User: The target is the bacterial competence protein ComA, or possibly one domain of it: MTTERMPVGQFPGFLGIESVAIDDDKVVAELPIRGEHFAPNGFVHAAVLVGLADTLCGYGCLASLPEGATGFTTVELKTNFLGAAREGTLTATAVPVHRGRSTQLWDATVTAADGRTVAVFRCTQLVLWPRG
The starting nanobody is: QVQLVESGGGMVQPGGSLRLSCAASGFTITFFGMSWVRRAPGKGPEWVSTIRPLLGKTSYAESVEGRFTISRDNAKNTLYLQMNSLKPEDTALYYCAKESVYDYEKEYDYWGQGTQVTVSS

The two are predicted to dock like this:
Amino acid sequence: MTTERMPVGQFPGFLGIESVAIDDDKVVAELPIRGEHFAPNGFVHAAVLVGLADTLCGYGCLASLPEGATGFTTVELKTNFLGAAREGTLTATAVPVHRGRSTQLWDATVTAADGRTVAVFRCTQLVLWPRG
Amino acid sequence: QVQLVESGGGMVQPGGSLRLSCAASGFTITFFGMSWVRRAPGKGPEWVSTIRPLLGKTSYAESVEGRFTISRDNAKNTLYLQMNSLKPEDTALYYCAKESVYDYEKEYDYWGQGTQVTVSS
């Protein structure tokens, strides 16, 4: 697993995702909570948790692409929110469930600083190939 | 605006070395397949080497394997080709190319202008 600094610009950088560690079988990252992440109810907005989980699953899929494939696109994602987060650093882990020629399925878990699981996430990605 | 600019070409004797660079802007090279492709005089394009997204797994044409090394510097957004043990048949215009993701009519959606490598006695 590489722990070197991965580029996280664009939306992942906007969210503040950092400390990305990645290999073929797992992606782990952190997100320090800040004021811009909050929903009006005083907890981290659900979409922030989705953005963190989806980013890691996308990295996992991209790193796991079959030889000859050029990329992927997300077809479906689903999140169940199991708790609220207010402070500290979120940690997320993404792992593969299925890696086929046409599709991949990745799961992610988001954990609050106190160790509670606050979201579980699954996405399906379509693997993209050059002219078929 | 996507741009790829190659440099580092030149004239060398057989057995010599050159390092090619490709400065990329308008996208982050870490997230795409990147290739070197060459065109020798009077010939069509020949794939040389590819580095894959993220983990950077590499592949090479049989004719260059063991002599050429593709790499990238994510912080500088730059692709490299280290060419060792150069032969006259390596003489070509060398292009940096970005792999197409969503335009499946093309294997590569952006190319640089090329940098000339000439290997002769």
Where do they meet?

Reply: The nanobody's CDR1 loop lies against target Pro7 and the helix carrying Tyr59, Leu62 and Ala63. CDR2 meets the same helix and target Ile22 to Asp24, while CDR3 reaches target Thr70 and the tail from Leu128 onward. Numbering is sequential along each chain and follows no antibody scheme. All structures and binding effects here are computed, not measured.

User: What does Tyr104Gln do in CDR3?

Reply: It scores above the starting sequence. Binder Tyr104 rests against target Arg131, and their backbones share a hydrogen bond. Glutamine keeps that bond, hydrogen-bonds to the backbone of target Trp129, and packs against Trp129 and Pro130. Its amide probably suits this stretch of backbone. Binder Val101 also gains contact with target Thr70, and binder Glu105 forms a salt bridge with Arg131. This mutant becomes the parent sequence, the basis for further substitutions and comparisons.

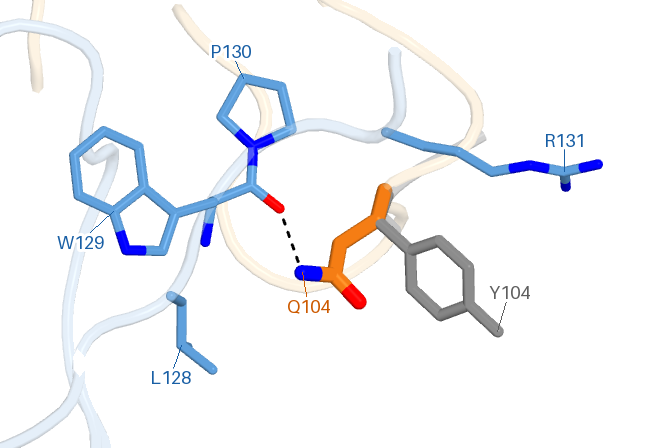
Tyr104Gln, with the old side chain in gray, the new one in orange, and target Leu128 to Arg131 in blue. Each close-up shows one of several predicted models, with close polar atoms joined by dashes; the discussion ignores those that don't recur across predictions.

User: How about Thr28Phe in CDR1?

Reply: Predicted binding is about the same, so the parent sequence stays. Either side chain touches target Pro7, and the ring finds no additional partner. Elsewhere, binder Leu54 trades target Met6 for Ile22, and binder Arg72 loses a salt bridge to target Glu4.

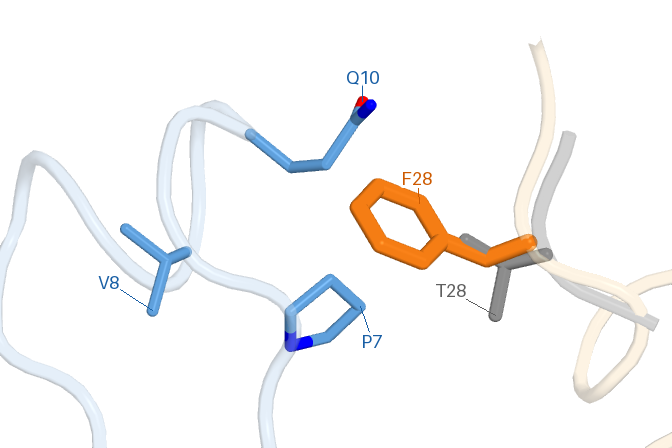
Thr28Phe beside target Pro7, Val8 and Gln10.

User: And Thr30Ile, in the same loop?

Reply: It scores level with the parent sequence and is not kept. Threonine contacts target Pro7, whereas isoleucine contacts Glu4. Binder Leu54 picks up target Ile22, but binder Arg52, Arg72 and Val101 lose their links to target Pro66, Glu4 and Thr70, respectively. The gains and losses may cancel.

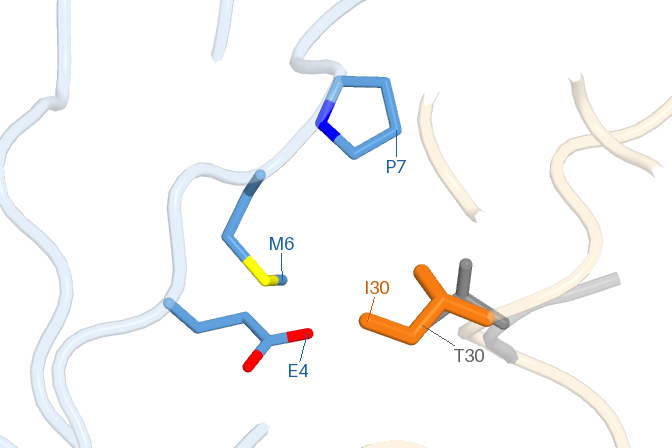
Thr30Ile with target Glu4, Met6 and Pro7.

User: What if Thr30Ile comes with Glu107Leu?

Reply: That pair is expected to help, and both substitutions enter the parent sequence. Binder Ile30 now touches target Glu4 as well as Pro7. In CDR3, Glu107 has no stable partner, but leucine settles against target Pro130, a natural match of nonpolar surfaces. The Arg52 bond to target Pro66 and the Val101 contact with target Thr70 again disappear. Since Thr30Ile alone is neutral, the benefit probably depends on Leu107, by itself or together with Ile30.

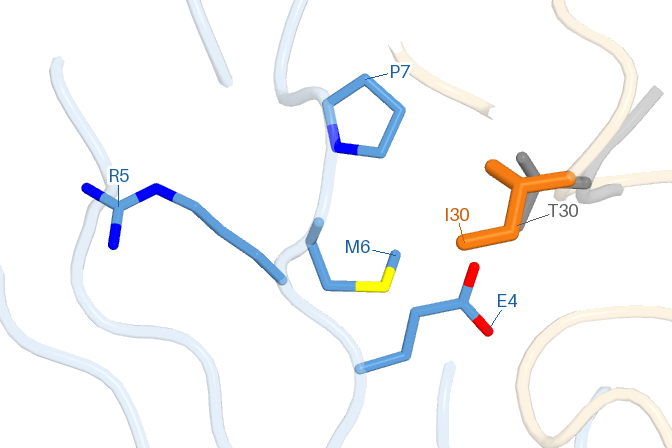
Thr30Ile alongside target Glu4 to Pro7.

User: What happens with Thr28Asp and Glu99Gln?

Reply: The prediction hardly moves, and neither is retained. Binder residue 28 gives up target Pro7 and only grazes Gln10. In CDR3, residue 99 leans on target Thr70 as either glutamate or glutamine, which suggests that this contact needs no charge.

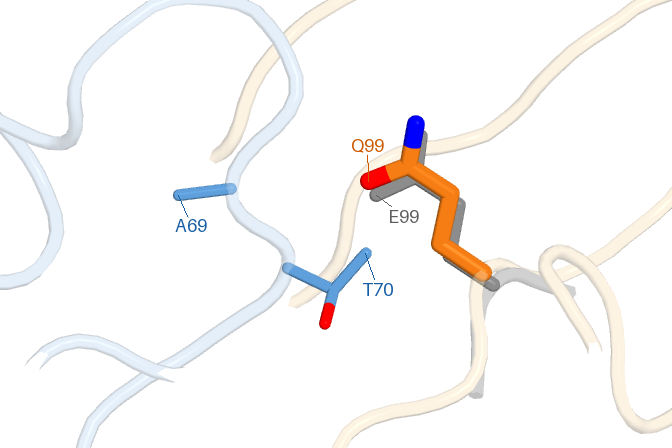
Glu99Gln near target Ala69 and Thr70.

User: And Thr28Ala with Glu105Asp?

Reply: Predicted binding is stronger, making this mutant the parent sequence. Alanine preserves threonine's contact with target Pro7. Binder Glu105 only brushes target Arg131 in the preceding parent, whereas the shorter aspartate forms a salt bridge with it. Binder Arg72 loses its bridge to target Glu4. Better charge placement is a plausible reason for the gain, but neither substitution is tested alone.

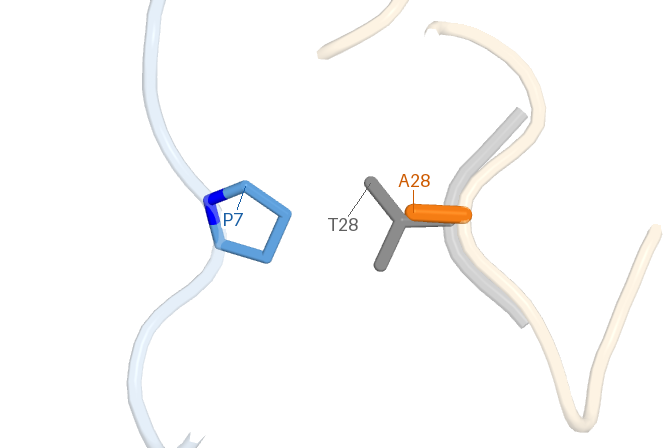
Thr28Ala next to target Pro7.

User: How does Ala28Met with Phe31Ile fare?

Reply: It scores far below the parent sequence. Methionine still meets target Pro7, as alanine does. However, binder Phe31 spans target Pro7, Tyr59 and Leu62, while isoleucine scarcely reaches Leu62. Binder Leu55, Lys57 and Glu99 also lose their contacts with target Asp23, Asp24 and Thr70, although binder Arg52 regains target Pro66. Losing the broad aromatic ring is the likelier cause, though the two substitutions cannot be separated.

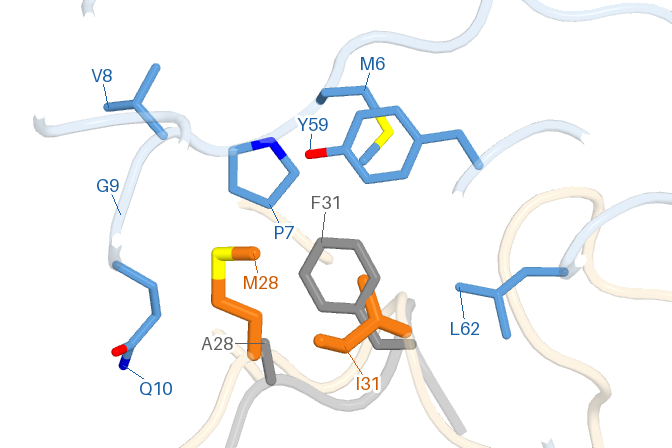
Phe31Ile and Ala28Met with target Met6 to Gln10, Tyr59 and Leu62.

User: What about Leu54His in CDR2?

Reply: It is expected to hurt greatly. Binder Leu54 sits among target Ile22, Tyr59, Leu62 and Ala63, a largely hydrophobic patch. The mutant cannot be placed reliably on the target, so its contacts are unknown. A polar imidazole would plausibly be costly to bury there.

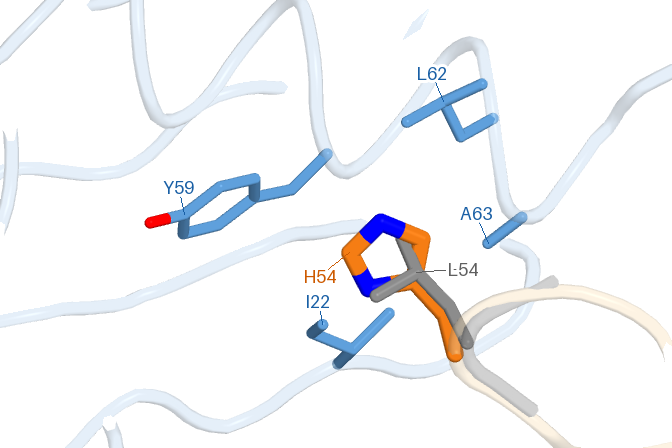
Leu54His amid target Ile22, Tyr59, Leu62 and Ala63.

User: And Arg52Trp, nearby?

Reply: Predicted binding is weaker. Binder Arg52 donates a hydrogen bond to the backbone of target Leu65, while tryptophan lies against target Pro66 and Glu67. The new packing apparently does not repay the lost polar interaction.

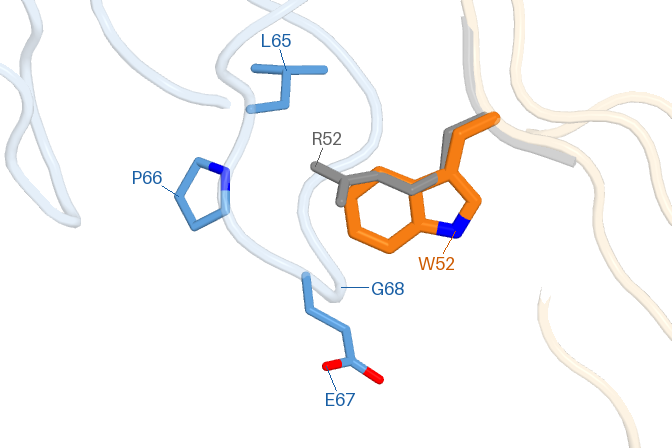
Arg52Trp beside target Leu65 to Gly68.

User: What do Ile30Tyr and Leu107Ile do together?

Reply: They score below the parent sequence. Binder Ile30 touches only target Glu4 in this parent, and tyrosine adds Met6 and Pro7. At binder position 107, isoleucine loses leucine's steady contact with target Pro130. Branching nearer the backbone may spoil that fit, but the tyrosine could also carry a cost despite its wider contact.

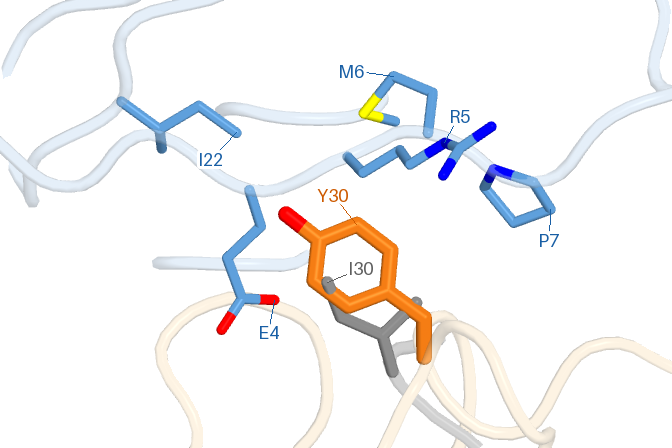
Ile30Tyr with target Glu4 to Pro7 and Ile22.

User: How about Arg52Val with Gln104Leu?

Reply: This mutant has much weaker predicted binding. Valine loses arginine's bond to target Leu65 and finds no lasting replacement. Leucine keeps the backbone bond and packing with target Arg131, but loses glutamine's hydrogen bond and packing with Trp129. Binder Ile30 also leaves target Glu4, and binder Lys57 loses its bridge to target Asp24. Neither new side chain can hydrogen-bond, which may explain the drop, though their shares are unknown.

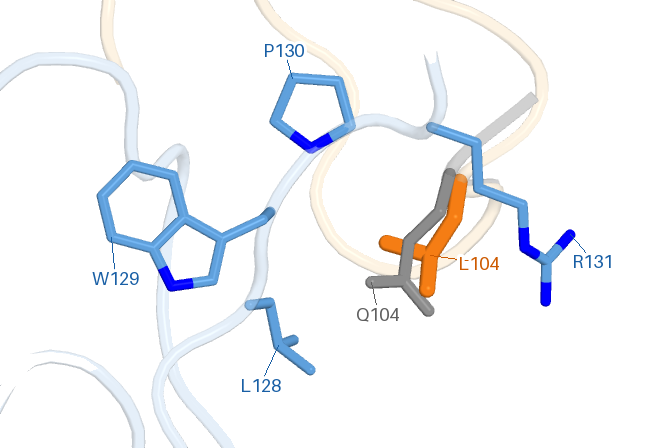
Gln104Leu beside target Leu128 to Arg131.

User: What does Gln104Met do alone?

Reply: It is expected to hurt. The backbone bond to target Arg131 survives, but the bond to Trp129 and the packing against both residues vanish. Methionine is close to glutamine in size, so the amide seems to be what matters.

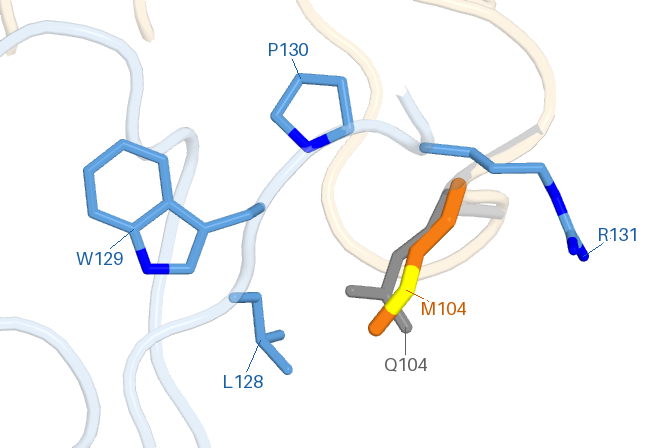
Gln104Met with target Leu128 to Arg131.

User: And Gln104Asp?

Reply: That scores far below the parent sequence. Of glutamine's interactions, aspartate retains only packing against target Arg131, losing even the backbone bond. Binder Val101 also parts from target Gly71. A short carboxylate probably cannot replace an amide that donates a hydrogen bond, even with a positive residue nearby.

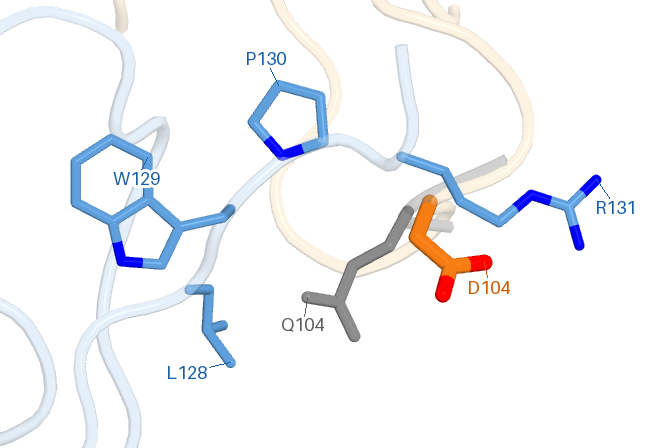
Gln104Asp near target Leu128 to Arg131.

User: What about Ile30Tyr with Leu54Trp?

Reply: Predicted binding is far weaker. In the parent sequence, Ile30 meets target Glu4 and Leu54 occupies the hydrophobic patch, but the mutant has no dependable modelled arrangement to compare. Tryptophan may be too bulky for the patch, although a contribution from tyrosine cannot be excluded.

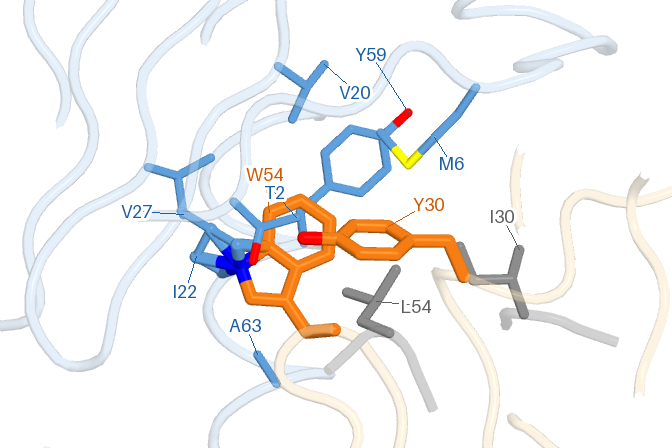
Leu54Trp and Ile30Tyr with target residues including Met6, Ile22, Tyr59 and Ala63.

User: How does Lys106Trp in CDR3 fare?

Reply: It is expected to hurt badly. Binder Lys106 only skims target Pro130, tryptophan makes no consistent contact, and binder Val101 loses target Gly71. These small changes do not explain so large an effect.

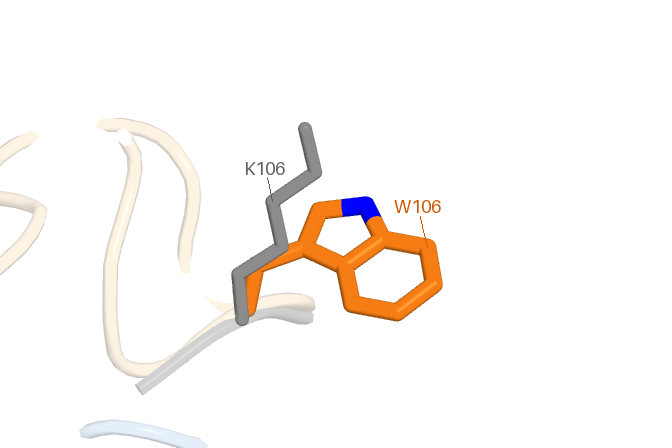
Lys106Trp, with no target residue close enough to be drawn.

User: And Leu54Ile?

Reply: It scores above the parent sequence and is carried forward. Isoleucine contacts target Ile22, Tyr59, Leu62 and Ala63, just as leucine does. Binder Val101 regains target Thr70, while binder Pro53 loses target Leu62. Different branching at the same size may fit the patch better, though the contacts alone do not establish why.

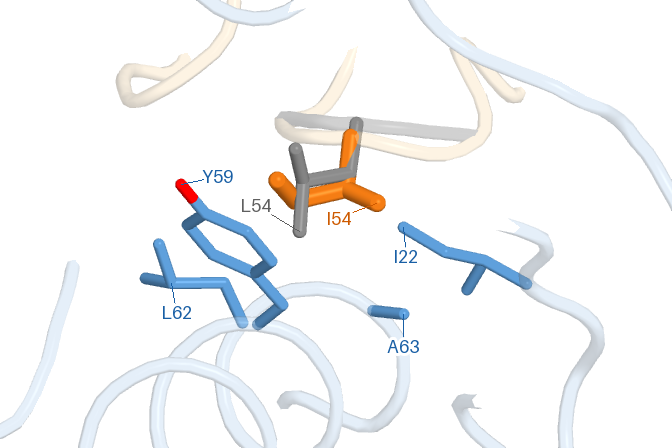
Leu54Ile amid target Ile22, Tyr59, Leu62 and Ala63.

User: Which design comes out best overall?

Reply: The one combining Thr28Ala, Thr30Ile, Leu54Ile, Tyr104Gln, Glu105Asp and Glu107Leu. It scores far above the starting nanobody, and its interface is modelled with confidence.

Its sequence is: QVQLVESGGGMVQPGGSLRLSCAASGFAIIFFGMSWVRRAPGKGPEWVSTIRPILGKTSYAESVEGRFTISRDNAKNTLYLQMNSLKPEDTALYYCAKESVYDQDKLYDYWGQGTQVTVSS

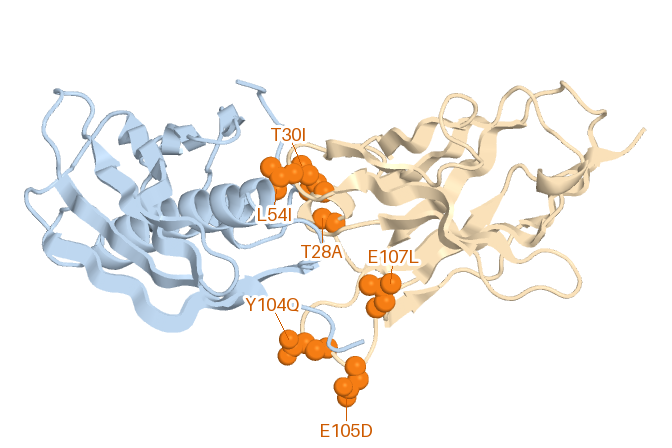
The whole final complex, with the target in pale blue, the binder in pale orange, and side chains that differ from the start as orange spheres.

User: So what does this target want from a binder?

Reply: The predictions favor well-fitted nonpolar side chains against the target helix: an aromatic Phe31 and a medium-sized aliphatic residue at binder position 54, where isoleucine outranks leucine. Beside them, binder Leu55 covers target Ile22 to Asp24 and binder Lys57 pairs with Asp24, although neither is varied here.

Along the target's loops, they favor side chains that hydrogen-bond to backbone, with binder Arg52 reaching target Leu65 and binder Gln104 reaching target Trp129. The tail also appears to suit binder Asp105 opposite target Arg131 and binder Leu107 against target Pro130, though that evidence comes from paired substitutions. Binder position 28 looks tolerant, and position 30 accepts threonine or isoleucine.

The predictions argue against histidine at binder position 54, tryptophan at 52 or 106, and giving up the amide at 104. Tyr30, Ile31, Val52, Trp54 and Ile107 also look best avoided in the binder, with less certainty, because each appears only alongside another substitution.